# Minibinder variants against a Chloroflexota ferredoxin

The binder covers a surface built from loops, where histidines and an aspartate lie beside a hydrophobic stretch of valine, leucine and proline. This surface belongs to the ferredoxin component of the naphthalene 1,2-dioxygenase/salicylate 5-hydroxylase systems from Chloroflexota.

Target sequence: MWVHVAALEEIPVGSAKVFLVEGRAIALTRVGDQVFAFGDICTHDGGPLAEGKLEGYVIQCPRHGARFDIRTGRVLRLPAVVPIPVYEVRVEGDQVWVNPEPKGGSSPGGGG

Starting design, a helical minibinder of 63 residues: EPPVDIEEMAEVIIEIAEYFGMPGEDFKEWLREASEEEIESFKEAFRRLKREMRRIRRRLRHR

This is the structural model for those sequences.
């Protein structure tokens, strides 16, 4: 299932922008010619993640410094231990679509 | 309230970390160098991690 999110020009480089996709906060960013989507949730404390520092493929939580790979959701730096959810993205005709089913992680607060 | 057993906490965290592909040695190293604030935040999260570990163990047995 693909959900339309935004035009490609709305997706930032060097930072992430949060969109509501079926009631979930999903952050999107451009790295090179690809768009990545990850859950706006730090798996350490459940708070917002996308406001953190983004360097390459690494998003760092602003509160305790946990780091995650936005390509896979994998934790790169403690204190987080559980991966963040990441989502498939398709770009068609300068429009961006997201599959809201996570591909590589669990959703620590989104299971409700 | 009973104090958090650091060795028990470490064992649970290592198991979760290795399930998700992080070497358990990385956690041991982090723990030795972590600040008091970092350790305290981790103790606060530990109760949630224990519940998550129980869920993970159920999935592994079922799968």

All structures and outcomes are computed rather than measured, with effects on binding inferred from models of the complex. Each candidate adds a mutation to the working design, the best binder so far, and is compared with it. Mutated positions always belong to the binder.

## Helix 3 beside target V82 and H44

The first candidate carries L to R at position 49, where the leucine only grazes target V82. Its predicted effect is to reduce binding, and L49 stays. The variant has no reliably modelled placement on the target. A charged side chain may be poorly accommodated so close to the valine.

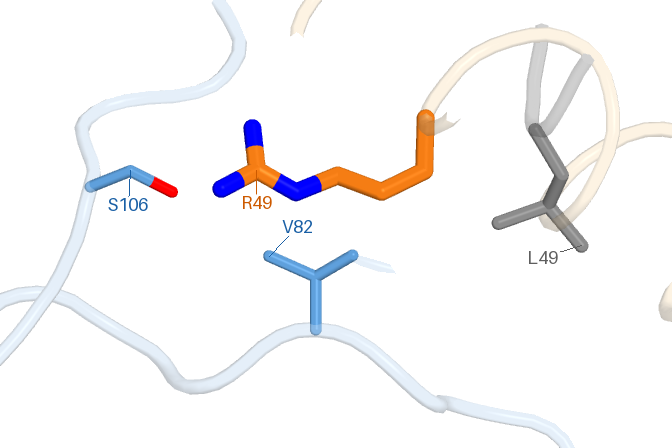
L to R at position 49, overlaid on the earlier pose near target V82 and S106, with the old side chain gray, the new one orange and target residues blue. Throughout, dashed lines are the polar contacts of just the one model drawn; the text counts only contacts that most of the models share.

One helical turn away, A to S at position 45 alters a residue in marginal contact with target H44. The mutation makes predicted binding weaker and is not kept. The arrangement of the complex becomes uncertain, but one possibility is that the added hydroxyl loses contact with water without finding a hydrogen-bond partner.

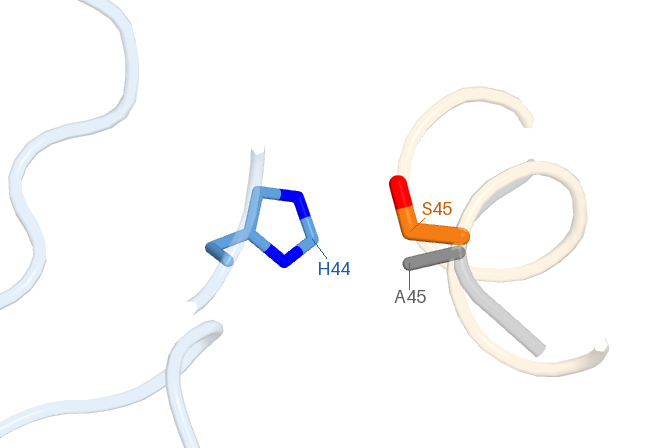
A to S at position 45, overlaid on the earlier pose beside target H44.

## Aromatic residues along the hydrophobic loop

In helix 1, F to I at position 20 replaces a ring that rests against target V82 and P83. With isoleucine, the modelled complex seems more loosely bound, so the working design is unchanged. No dependable binding geometry emerges. The shorter, branched side chain is still hydrophobic, but it probably cannot cover the valine and proline as a flat ring does.

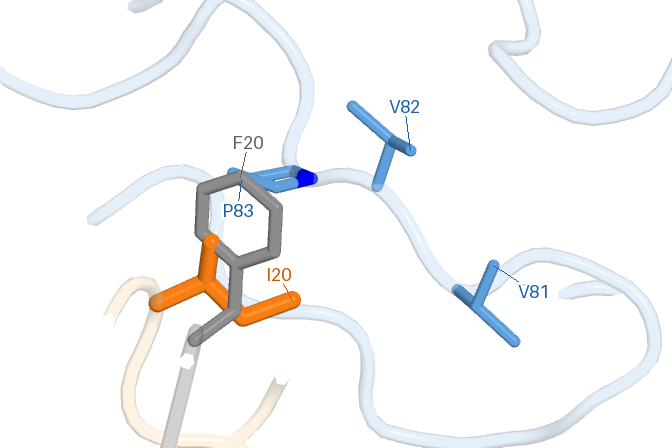
F to I at position 20, with target V81, V82 and P83.

W to I at position 30 changes a helix 2 residue that lies against target L78 and P79. With this swap, the candidate ends up a weaker binder in the prediction, and W30 is retained. The new contacts cannot be assigned with confidence. Isoleucine likely lacks the reach and breadth with which the indole spans both target residues.

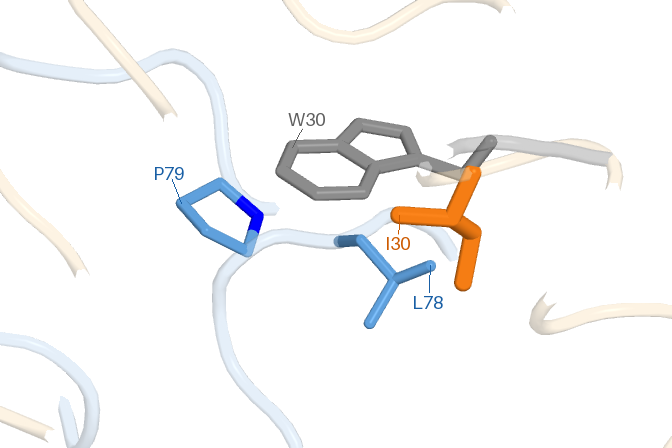
W to I at position 30, superimposed on the earlier pose with target L78 and P79.

The binder is next changed by F to Y at position 20, the ring over target V82 and P83. What follows is a predicted enhancement of binding, and Y20 enters the working design. Tyrosine keeps both contacts, and its backbone forms a hydrogen bond to target R74. Elsewhere, binder S41 gains packing against target H44, and binder E52 against target V82. The benefit may come from preserving the ring while subtly adjusting the fit. The R74 bond does not persist in later models, so it is a doubtful explanation.

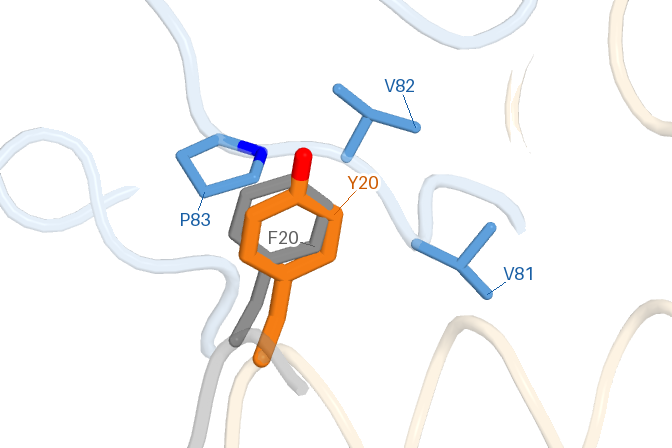
F to Y at position 20, with target V81, V82 and P83.

## Helix 3 around the target histidines

F to S at position 42 replaces a side chain that contacts both target H44 and P79. Computed binding by this candidate trails far behind that of the working design, which keeps F42. The variant cannot be placed reliably. A small, polar serine probably leaves a gap where the phenylalanine bridges two target loops.

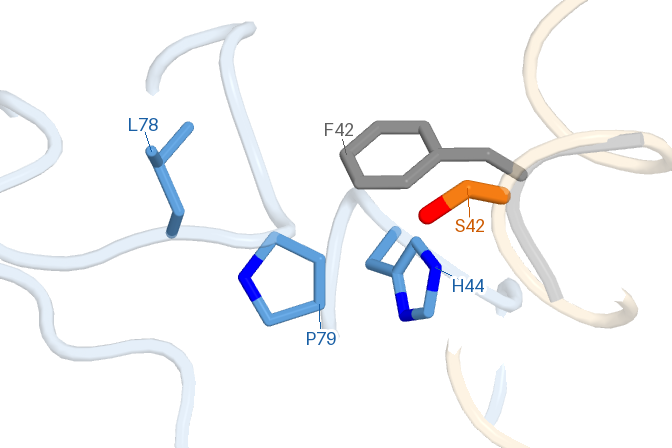
F to S at position 42, with target H44, L78 and P79.

R to T at position 48 exchanges an arginine that hydrogen-bonds to the backbone of target H44. What this does to predicted binding is reduce it sharply, and R48 stays. Although the models settle on no clear complex, threonine is presumably too short to reach the same backbone site.

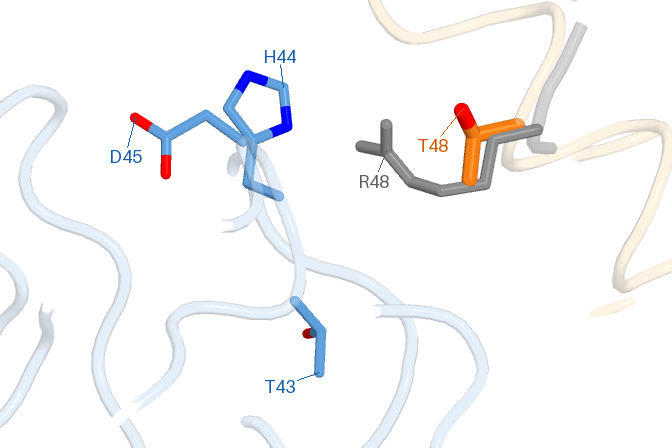
R to T at position 48, overlaid on the earlier pose with target T43, H44 and D45.

E to R at position 44 reverses the charge of a binder residue that has no consistent contact with the target. The mutation makes modelled binding stronger and is carried forward. The arginine has no consistent partner either, so direct contacts do not explain the gain. Longer-range electrostatics could contribute, since the binder is rich in glutamate and the target site includes the acidic D45.

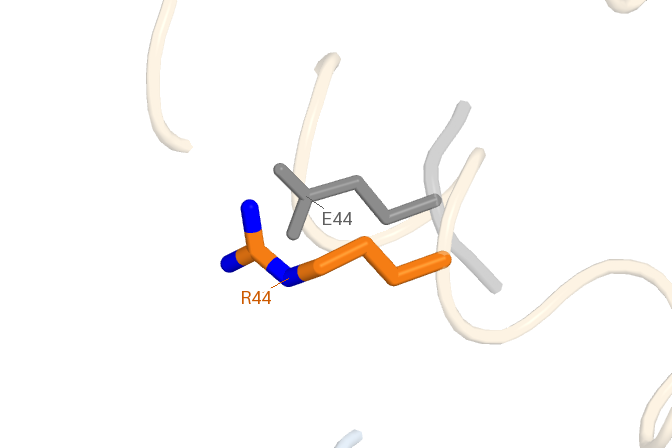
E to R at position 44 of the binder, with no target residue close enough to be drawn.

Near the start of helix 3, E to D at position 37 shortens another side chain without a stable target contact. With aspartate, the predicted complex appears less tightly bound, and E37 remains. The aspartate does form a hydrogen bond to target H64, so the contacts leave the loss unexplained. An additional hydrogen bond in a model need not mean a better interface overall.

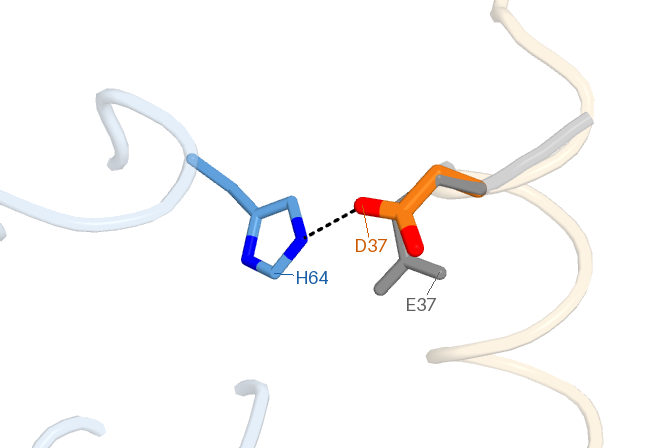
E to D at position 37, with target H64.

## The surface around target V81, V82 and P83

Y to T at position 20 substitutes a small hydroxyl-bearing residue for the ring that covers target V82 and P83. After the swap, the binder is expected to end up much weaker, and Y20 is kept. Its position on the target is no longer well defined. Taken with the isoleucine and phenylalanine results, this suggests that the site needs an aromatic surface, for which neither a hydroxyl nor hydrophobicity alone can substitute.

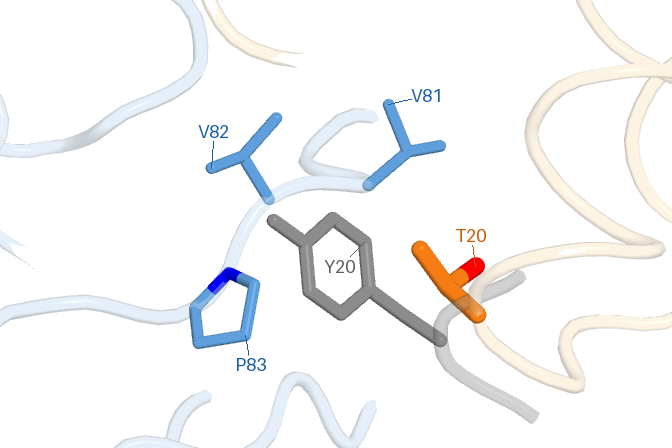
Y to T at position 20, superimposed on the earlier pose with target V81, V82 and P83.

Helix 3 is changed by E to L at position 52, where the glutamate leans on target V82. A large impairment of computed binding follows, and the mutation is dropped. Leucine also contacts V82, so the packing does not account for the result. The position may be partly exposed to water, or the carboxylate may help to organize this arginine-rich part of the helix.

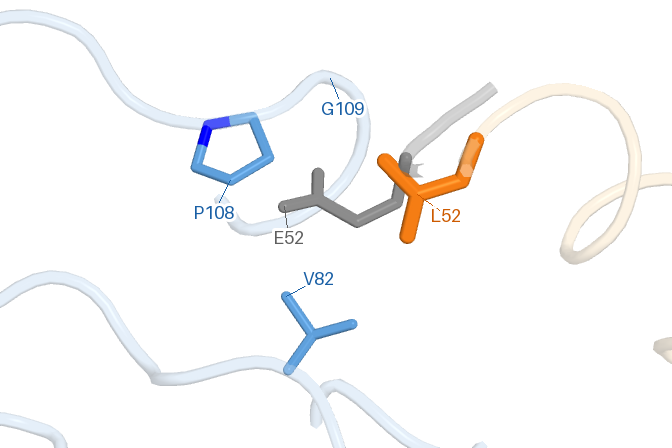
E to L at position 52, with target V82, P108 and G109.

I to L at position 16 moves the branch point of a helix 1 side chain seated against target V81. Predicted binding falls short of that of the working design, which retains I16. Leucine makes only glancing contact with V81, and the neighbouring binder residue A17 loses its contact with that valine. Because the two isomers have the same size, shape is the likely cause.

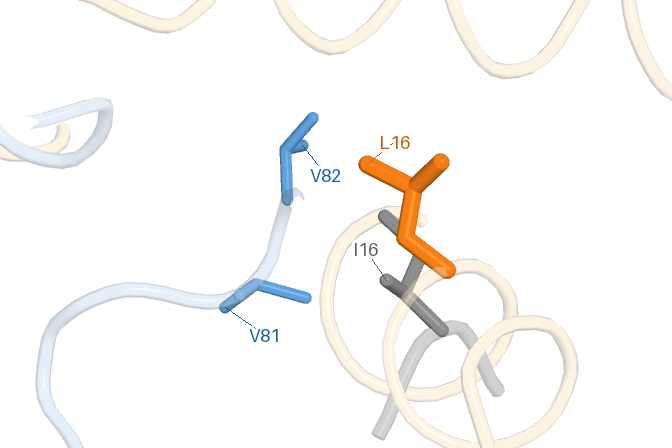
I to L at position 16, with target V81 and V82.

## Packing against target H44, P79 and V81

F to M at position 42 puts a flexible thioether in place of the helix 3 ring that meets target H44 and P79. Its modelled effect is to improve binding, and M42 joins the working design. Methionine keeps both contacts. Unlike serine, it offers substantial nonpolar bulk, and it may adapt to the space between the loops more readily than a rigid ring.

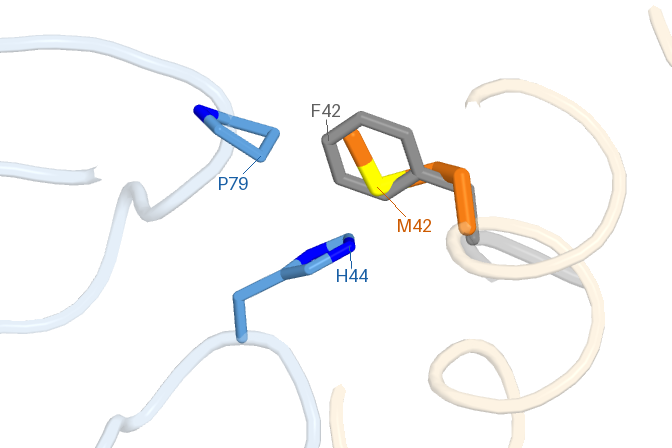
F to M at position 42, with target H44 and P79.

I to V at position 13 trims one carbon from a helix 1 residue that presses against target V81. This makes predicted binding stronger, and V13 is adopted. The valine only brushes V81, so the gain is not explained by added contact. A smaller side chain might let neighbouring residues settle more comfortably against the loop.

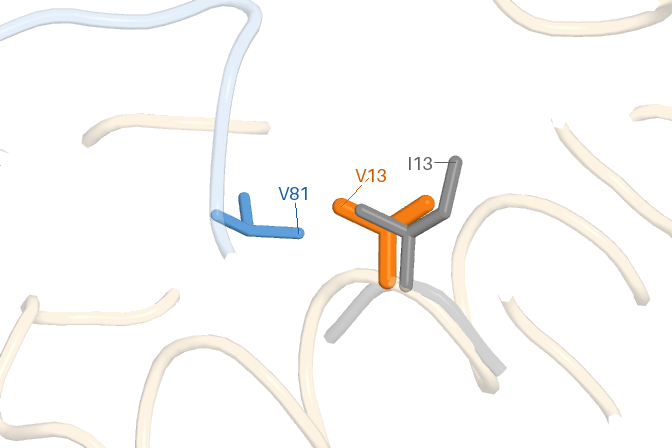
I to V at position 13, with target V81.

## Helix 2 beside target L78

W to A at position 30 leaves a methyl group where the indole covers target L78 and P79. With alanine, the computed complex seems far more loosely bound, and W30 again stays. No trustworthy pose is obtained. As with isoleucine at this position, the probable cause is the loss of a broad packing surface.

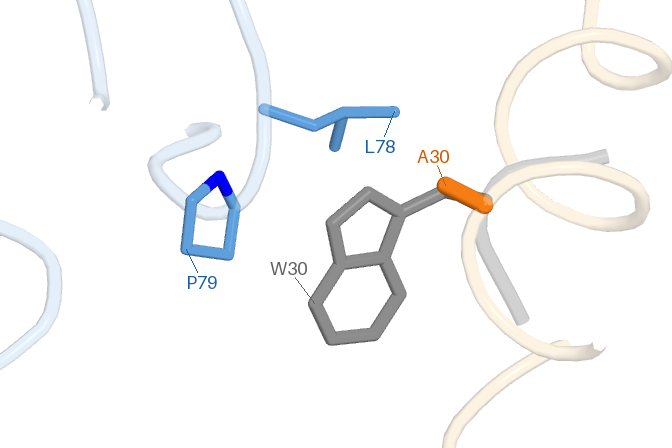
W to A at position 30, overlaid on the earlier pose with target L78 and P79.

D to Y at position 26 introduces a large ring where the aspartate makes only faint contact with target L78. With tyrosine swapped in, the candidate ends up a much weaker binder by prediction, and D26 is retained. The tyrosine lies against target R74, and the binder shifts on the target. The new contact may come at the expense of a better fit across the rest of the interface.

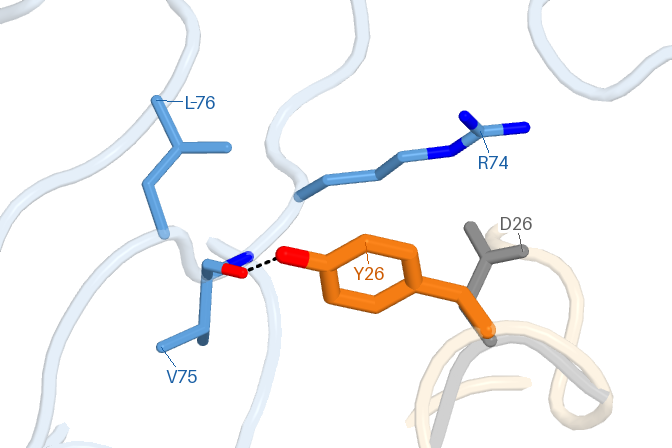
D to Y at position 26, with the earlier binder overlaid on the new pose near target R74, V75 and L76.

## The interface as a whole

The best design overall combines I to V at position 13, F to Y at position 20, F to M at position 42 and E to R at position 44. Its predicted binding is far better than that of the starting design, and its interface is modelled with confidence.

Final sequence: EPPVDIEEMAEVVIEIAEYYGMPGEDFKEWLREASEEEIESMKRAFRRLKREMRRIRRRLRHR

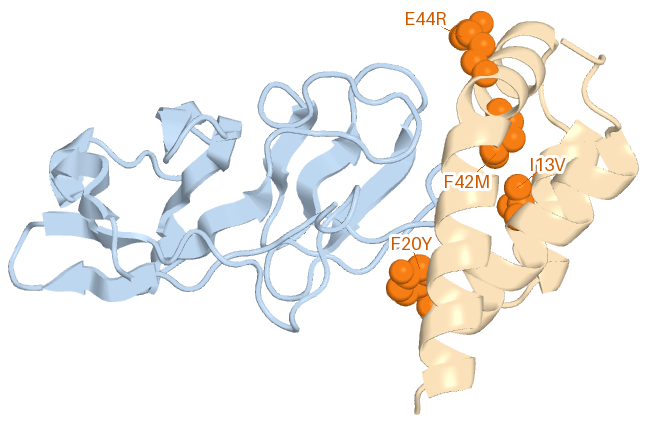
The final complex, with the target pale blue, the binder pale orange and the side chains that differ from the start shown as orange spheres.

The predictions favor a binder that covers the target's hydrophobic loop with closely fitted side chains. Binder I16 and A17 meet target V81, binder Y20 covers target V82 and P83, and binder W30 spans target L78 and P79. Binder M22 and F27, neither of which is varied, add packing around target L78. Among the residues compared, the preferences are an aromatic ring at position 20, ideally tyrosine, tryptophan at 30, isoleucine at 16 and the smaller valine at 13.

Along helix 3, the models favor a sizeable, flexible nonpolar residue at position 42, between target H44 and P79, and a long hydrogen-bond donor, arginine, at 48 to reach the H44 backbone. In the final complex, binder S41 and E37 hydrogen-bond to target H44 and H64 respectively, while binder E52 and R55 rest against target V82 and G109. Glutamate is preferred at binder positions 37 and 52, and arginine at 44 despite its lack of a steady contact.

The predictions argue against small replacements at positions 20, 30, 42 and 48, against the more polar serine at 45 and arginine at 49, and against leucine at 52 or a bulky ring at 26. Across this surface, they appear to reward side-chain fit more than added hydrophobicity or an isolated new contact.